# Designing a minibinder against a Gemmatimonas DinB family protein

A surface that mixes oily side chains, exposed backbone and charged groups poses a problem of placement: a binder has to cover the hydrocarbon without stranding polar atoms away from water. This site on a DinB family protein from Gemmatimonas sp. offered all three, and the binder was a helical miniprotein of 83 residues. Every structure here, and every gain, loss or lack of change, was estimated by computation rather than measured.

Target sequence: MSLYGTQQLVDGMRAVRQNTSLMAGDIPEEHHAFRATPETRSVAETLVHIAWLWTADHLMHEELRLDSLDGFDFPALLATSAAEERVARSKAEIIDMLRVEGERAARWVEGLSDAFLSERISFPGGGSASRFEMLLGTKEHELQHRAQLTVLQRMVGIVPRSTGLA

Starting binder: SELSREELAGGYGYDEKEPEKAVEESLQQLEAYVEKFRDSPNFRELAEELVDFFLFAFSGFPEEVQREARREFQSFLEEVEKR

Modelled complex:
């Protein structure tokens, strides 16, 4: 049986964010306002959304030290994230955000103890997950949004780069 | 708690002794959350992300419970996106 621990998660976070940042570099700024439909994020909004993904985890686990998400204000968190995504920024600023926030998250997770990561967090309705499982889910969520970017790239005529599955 | 330790060993889960209650309570909470951002310009993507987060909480439950959650949450999302 193989073990997947904190260092494997951190290595994955860095690899995934590096590829996200490279993909962001492939998209000319003139396409940043493009949306597949009126109801979906633009290229720029998607990139900023990715840059901020770890902010929610840092708030829940580090700043608030939650052991339950009961009463956690998800609507306020989502509204704040959406407002940040709409702030006008240059391509260079967005790529800097991706790299800085990605490395900040990786360093934060790298410093967490196994005991802390093993703690279970209760969800509304009675479910639970360990902190580690929640963080793994956030890395997987970045990949989901990056897959959305590959479709957006093709719609504007760019062949998405290969990422080696990371 | 009366939860089986073996049934929670996967680290993702709800109390399996009350799986229908867990799904129903999650739907009630999802409705309350979606209402709070209904006027957001990104409403549908926010709703999709919220539903995905709630489904994440069911990943450790027995397969029968996961099927119910996937069915009910997808039906909820499809209704929300018509709004």
């Amino acid at each position: 049986m193989s073990l997947y621990g904190t260092q494997q998660l951190v290595d994955g976070m860095r690899a995934v964010r590096q590829n996200t940042s490279l993909m962001a570099g492939d998209i000319p700024e003139e396409h940043h306002a493009f949306r597949a439909t009126p109801e979906t994020r633009s290229v720029a909004e998607t990139l900023v959304h990715i840059a901020w993904l770890w902010t929610a985890d840092h708030l829940m686990h580090e700043e608030l030290r939650l052991d339950s998400l009961d009463g956690f204000d998800f609507p306020a968190l989502l509204a704040t994230s959406a407002a940040e995504e709409r702030v006008a920024r240059s391509k260079a600023e967005i790529i800097d955000m991706l790299r800085v926030e990605g490395e900040r998250a990786a360093r934060w997770v790298e410093g967490l103890s196994d005991a802390f990561l093993s703690e279970r967090i209760s969800f509304p309705g009675g479910g639970s997950a360990s902190r580690f499982e929640m963080l793994l889910g956030t890395k997987e969520h970045e990949l989901q949004h990056r897959a959305q970017l590959t479709v957006l790239q093709r719609m504007v005529g760019i062949v998405p780069r290969s990422t080696g599955l990371a | 708690s009366e939860l089986s330790r073996e049934e929670l060993a996967g680290g993702y889960g709800y109390d399996e002794k009350e799986p229908e209650k867990a799904v129903e309570e999650s739907l009630q909470q999802l409705e309350a959350y979606v209402e709070k951002f209904r006027d957001s310009p990104n409403f549908r993507e926010l709703a999709e992300e919220l539903v995905d987060f709630f489904l994440f909480a069911f990943s450790g439950f027995p397969e029968e419970v996961q099927r119910e959650a996937r069915r009910e949450f997808q039906s909820f999302l499809e209704e929300v996106e018509k709004r």

The starting design could not be placed on the target with confidence. A script chose the swaps, making each mutant from the running best, with which it was then compared.

## D52F

Binder D52, in helix 3, was replaced with phenylalanine; without a reliable starting pose, it had no known partners. The mutant underperformed in silico. Its placement was just as uncertain, so contacts could not explain the cost of trading a charge for an aromatic ring.

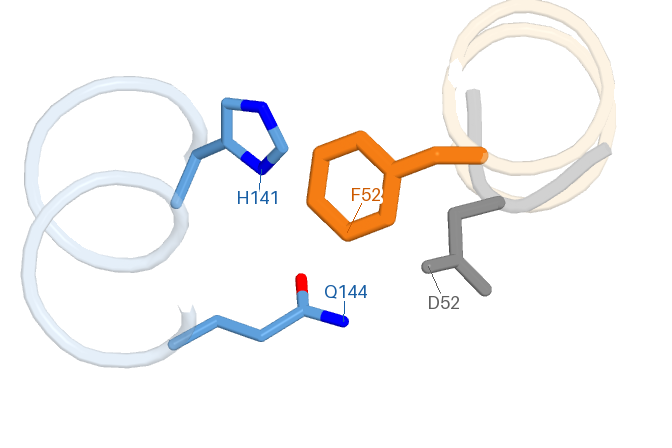
The binder's D52F swap near target H141 and Q144, with the old side chain gray, the new one orange and target residues blue. Each close-up shows one of several predicted models, with close polar atoms joined by dashes; the text follows the consensus of the predictions, so the two can differ.

## Y33H and A57P

Again on the starting design, Y33 in helix 2 became histidine and A57 in helix 3 became proline. Neither original residue had assignable contacts. This pair ranked lower and yielded no dependable pose. Proline may have disturbed the helix, but the effects of the two swaps could not be separated.

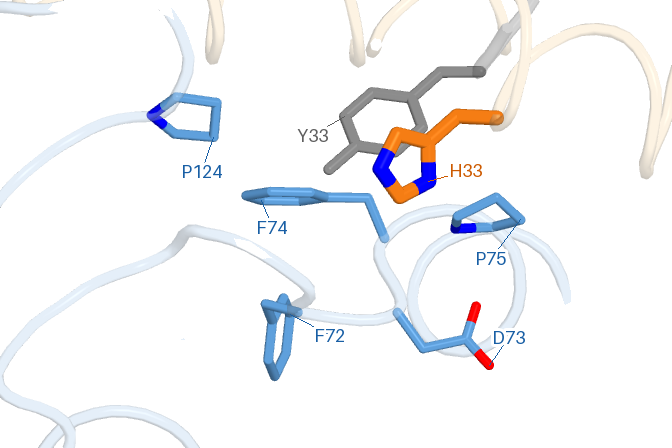
Binder Y33H beside target F72, F74, P75 and P124.

## F56Q

Binder F56, a helix 3 residue with no established partners, gave way to glutamine. The mutant outperformed the start in silico by a wide margin and became the running best.

The complex now had a credible pose, with binder Q56 lying against target F123. Glutamine is slimmer and more flexible than phenylalanine, and can rest its methylenes on a ring while leaving its amide in water. The old ring may have obstructed this approach or encouraged competing ones, though there was no earlier pose to check that against.

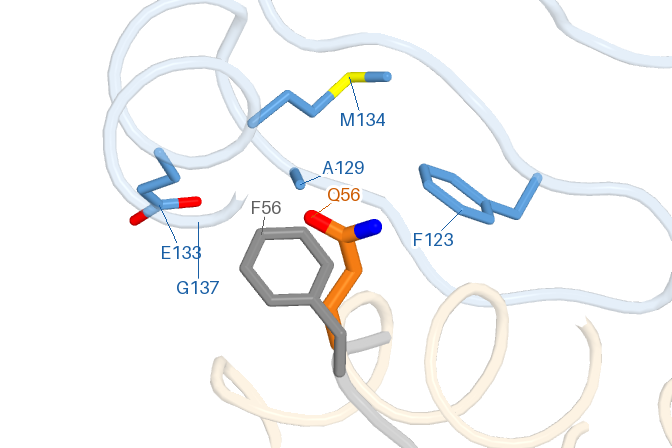
Binder F56Q with target F123, E133 and M134.

## A22E and E45D

Binder A22 in helix 2, which only grazed target G125 and G126, became glutamate. Binder E45 in helix 3, which lay along target R41 and formed a salt bridge with it, was shortened to aspartate. Together the swaps were predicted to be helpful, and both joined F56Q in the running best.

Binder E22 rested on target G126 and hydrogen-bonded to the backbone of G127, while binder D45 kept the salt bridge with less side-chain contact. Elsewhere, binder Y33 gained a hydrogen bond to the backbone of target F72, and binder F58 settled against target G126 and G127. Glycines leave their backbone accessible, which plausibly suited a long polar side chain, but neither swap could be credited alone.

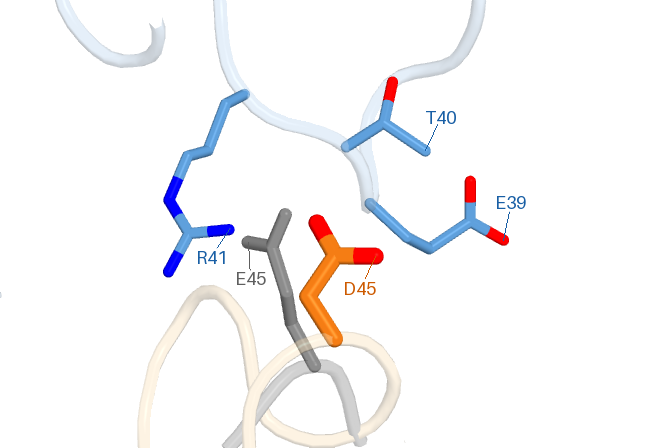
Binder E45D with target E39, T40 and R41.

## A57G

Binder A57 in helix 3 nestled against target F123, G127 and S128, and its backbone hydrogen-bonded to that of S128. Replacing it with glycine was predicted to be very harmful. No convincing pose remained. Glycine could in principle make the same backbone bond, so the likelier causes were the missing methyl group and a floppier helix.

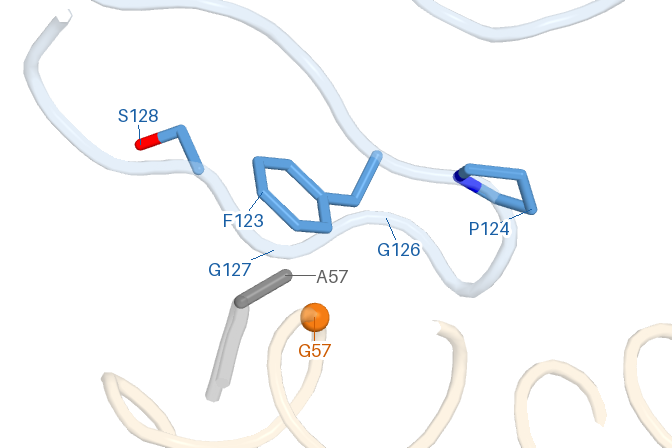
Binder A57G against target F123, G127 and S128.

## E22M and F54Y

Methionine replaced binder E22, the helix 2 partner of target G126 and G127. Tyrosine replaced binder F54, which reached from helix 3 to target F74 and P124. The mutant ranked far lower, and its position on the target became uncertain. Methionine could not reproduce the carboxylate's hydrogen bond, and tyrosine brought a hydroxyl to a nonpolar contact; either or both could have been responsible.

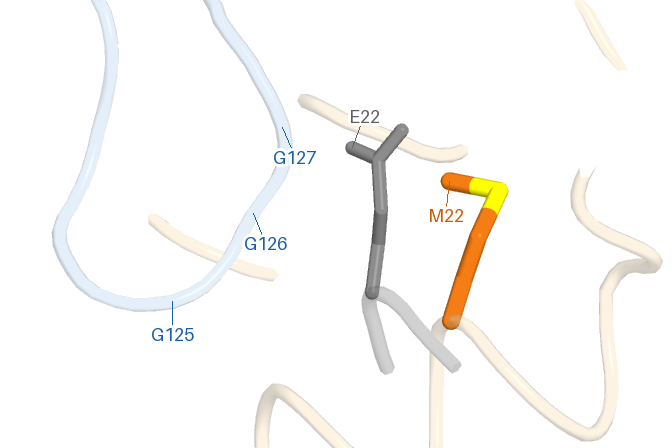
Binder E22M near target G125, G126 and G127, with the mutant laid onto the earlier design's pose.

## Y33D

The ring of binder Y33 in helix 2 covered target F74, P75 and P124, and the residue hydrogen-bonded to the backbone of target F72. With aspartate there, the design underperformed badly in silico and lost its defined pose. A short, charged side chain probably could neither cover that hydrophobic patch nor reach the backbone beyond it.

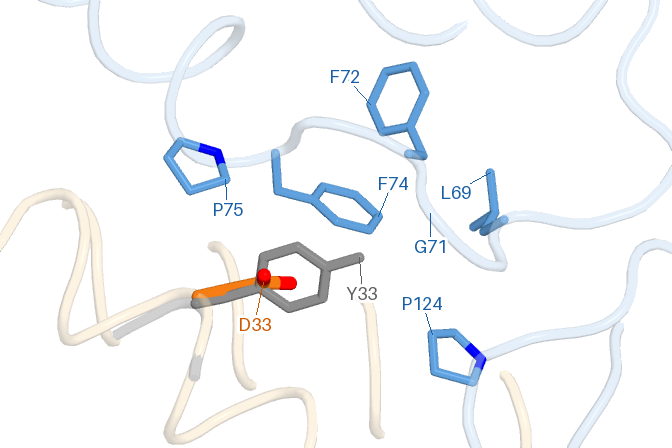
Binder Y33D with target F72, F74, P75 and P124.

## N42D

Binder N42, in the loop before helix 3, made only glancing contact with target E45 and E85. Changing its amide to a carboxylate sent the design far down the ranking.

Binder D42 formed a salt bridge with target R86, but the one between binder D45 and target R41 disappeared. The extra negative charge, close to two target glutamates, may have shifted this edge of the interface. A new ion pair had to be weighed against the charges around it.

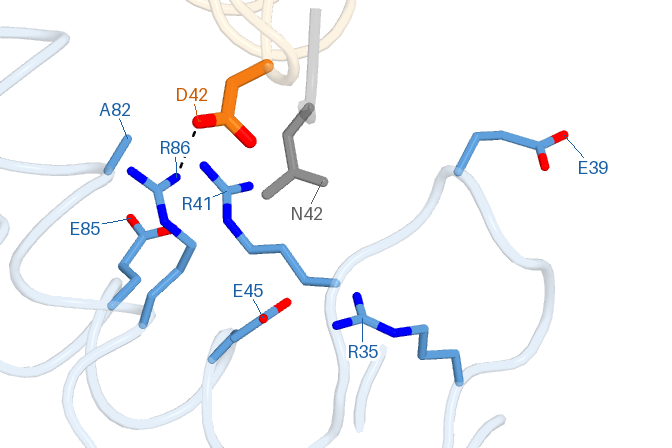
Binder N42D among target R41, E45, E85 and R86.

## F37Y and P41S

Binder F37, which leaned on target L78 from helix 2, became tyrosine. Binder P41, a loop residue that just brushed target R86, became serine. The predictions marked the combination as strongly harmful and gave it no trustworthy pose. A hydroxyl beside leucine or a loop loosened by losing proline could account for this, but neither swap was isolated.

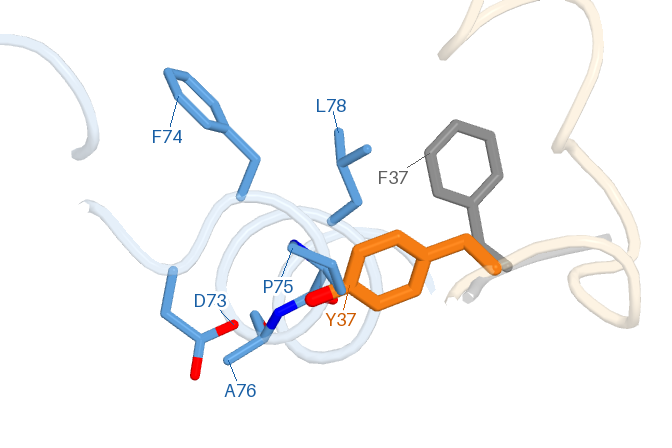
Binder F37Y near target F74, P75 and L78, with the mutant superposed on the earlier design's pose.

## Q29F and G60S

Phenylalanine replaced binder Q29, which lay against target P124 from helix 2. Serine replaced binder G60, a loop residue with no persistent target contact. This mutant ranked much lower and could not be docked with confidence. The ring may have fitted poorly, or the loop may have needed a backbone conformation easiest for glycine; the pair left that open.

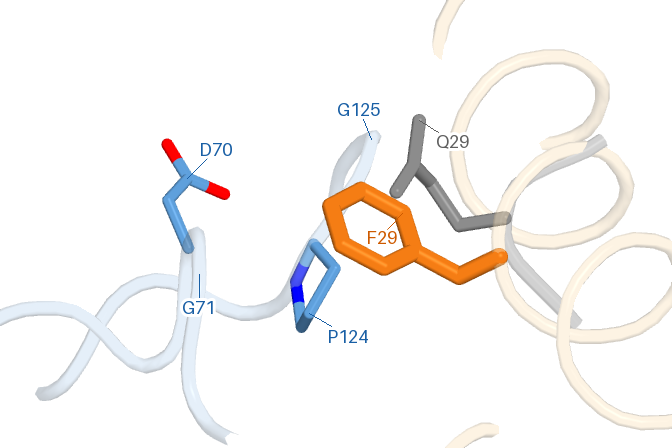
Binder Q29F near target P124 and G125, with the mutant overlaid on the earlier design's pose.

## A57P

Proline was now tried alone at binder A57, where alanine met target F123, G127 and S128. It was predicted to be severely harmful, and the pose was no longer reliable. Proline lacks a backbone NH and distorts helices, so it probably disrupted the geometry that brought this part of the binder's backbone against target S128.

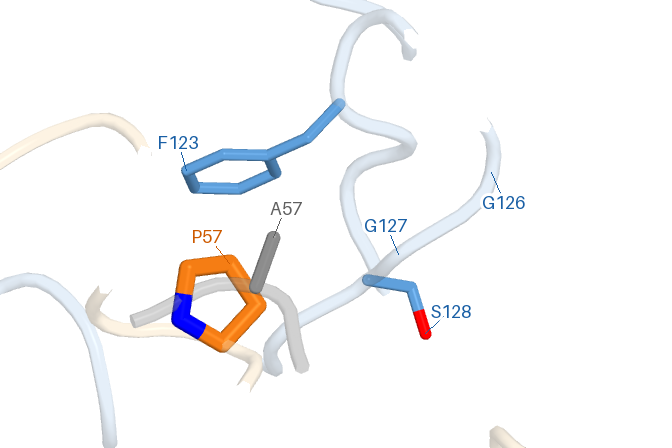
Binder A57P beside target F123, G127 and S128.

## F54Y

Binder F54, in contact with target F74 and P124, received a hydroxyl group with no accompanying swap. The mutant underperformed heavily in silico and had no settled placement. This swap was therefore enough for a large loss, leaving the effect of the earlier E22M unknown. The ring tip likely occupied a snug nonpolar space, where a hydroxyl would lack room or a hydrogen-bond partner.

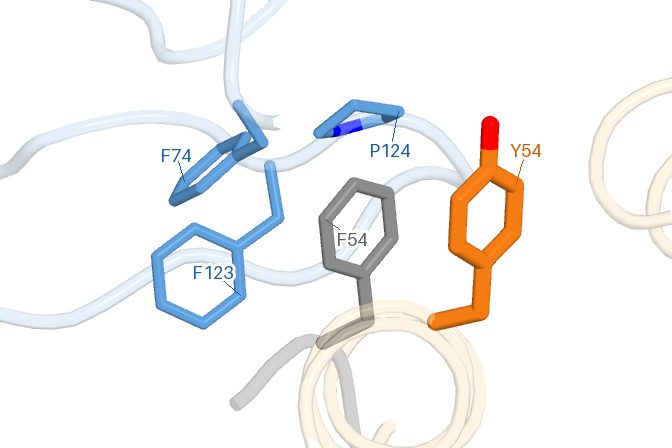
Binder F54Y with target F74, F123 and P124.

## E49D

From helix 3, binder E49 made a salt bridge with target R41 and a hydrogen bond to target H145. Shortening it to aspartate gave a design that ranked lower.

Binder D49 still paired with target R41 but no longer bonded to H145. The hydrogen bond from binder Y33 to target F72 and the salt bridge from binder D45 to target R41 also vanished. Glutamate's extra methylene apparently let it serve both partners without pulling the binder out of register.

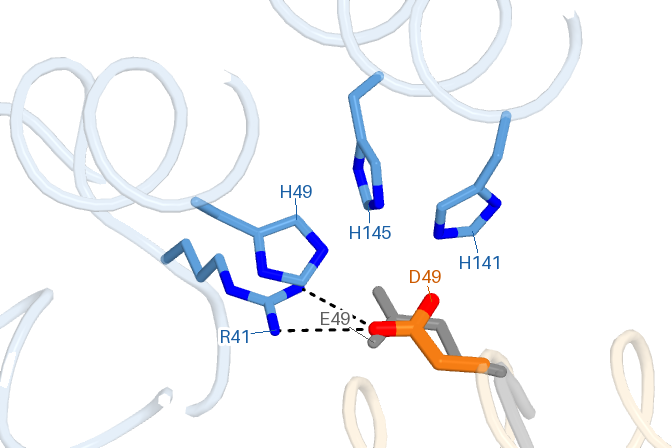
Binder E49D with target R41, H141 and H145.

## F53L

Binder F53 in helix 3 sat in a hydrophobic cluster of target M60, L69, F74, F123 and M134. Leucine in its place ranked far below the running best, with no clear pose. Although still hydrophobic, leucine is smaller and not flat, so it probably left the pocket underfilled and gave up the aromatic contacts.

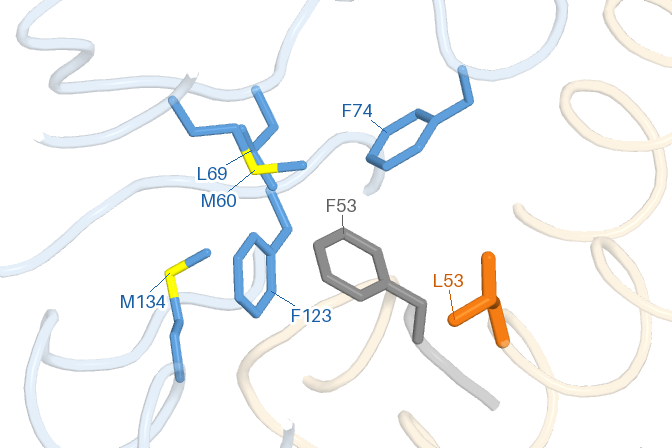
Binder F53L amid target M60, L69, F74, F123 and M134.

## Q29F

Binder Q29, the helix 2 neighbour of target P124, was changed to phenylalanine on its own. In silico, the mutant underperformed by a large margin.

The binder adopted a different pose, with its F29 against target A36, T40, Q148, V151 and L152. An added ring may have fitted the original site poorly or made another patch competitive. Either way, these new hydrophobic contacts did not make up for leaving the earlier arrangement.

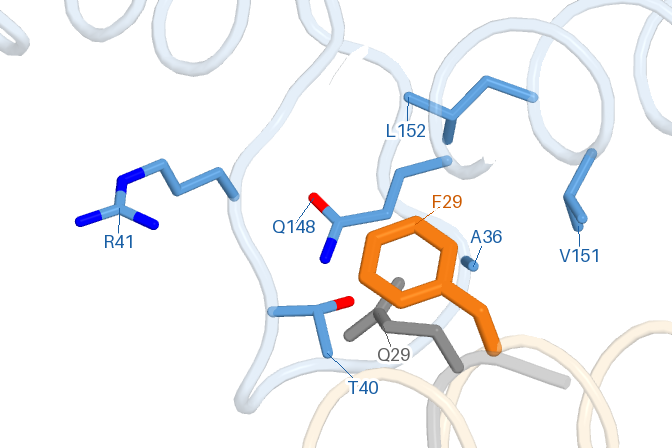
Binder Q29F with target A36, T40, Q148, V151 and L152, the old binder being laid onto the new pose.

## A57L

Binder A57, tucked against target F123, G127 and S128, was enlarged to leucine. The swap was predicted to be very harmful and left the placement unresolved. Leucine suits helices, so crowding was the likelier cause. Taken with glycine and proline, this suggested a position that needed a regular helical backbone and had room for little more than a methyl group.

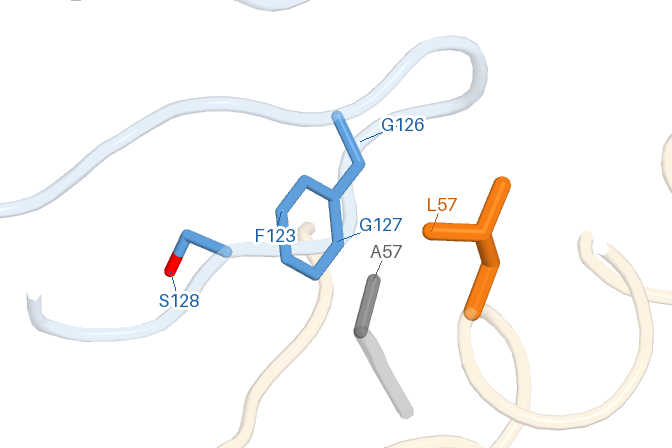
Binder A57L against target F123, G126, G127 and S128.

## N42D and D52F

Binder N42, the loop residue that skimmed target E45 and E85, became aspartate. Binder D52 in helix 3, which had no lasting target contact, became phenylalanine. The design ranked much lower and lacked a credible pose. N42D alone had already caused a large drop; D52F did not rescue it, and its own share was unclear.

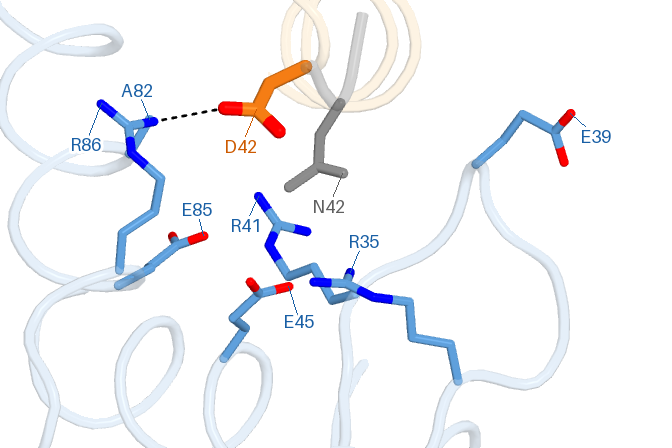
Binder N42D near target R41, E45, E85 and R86.

## The overall best and what the target wanted

The best design carried A22E, E45D and F56Q. It ranked far above the start and had a confidently predicted interface.

Final binder: SELSREELAGGYGYDEKEPEKEVEESLQQLEAYVEKFRDSPNFRDLAEELVDFFLQAFSGFPEEVQREARREFQSFLEEVEKR

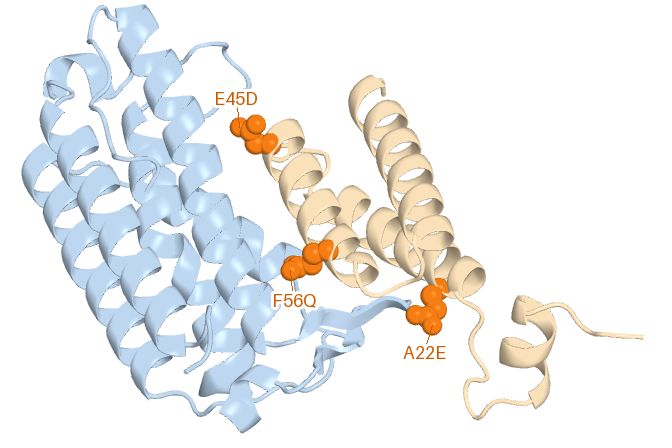
The whole final complex, with the target pale blue, the binder pale orange and side chains that differ from the start as orange spheres.

The predictions favored an aromatic core: binder F53 in the pocket formed by target M60, L69, F74, F123 and M134, binder F54 against target F74 and P124, and binder Y33 covering target F74 and P75 while bonding to the backbone of F72. Binder F37, L46 and L50 extended this nonpolar face over target L78 and F74, though none was tested alone.

Along the target stretch from F123 to S128, the predictions favored close approach, with alanine at binder position 57 and glutamine over phenylalanine at 29 and 56. Binder E22 supplied a hydrogen bond to the target backbone, with binder F58 and F61 covering the glycines. Near target R41, they favored acids at binder positions 45 and 49, the latter long enough to reach target H145.

The changes they argued against were shrinking the rings at binder positions 33 and 53, adding a hydroxyl at 54, placing glycine, proline or a bulky residue at 57, and adding a ring at 52 or a negative charge at 42.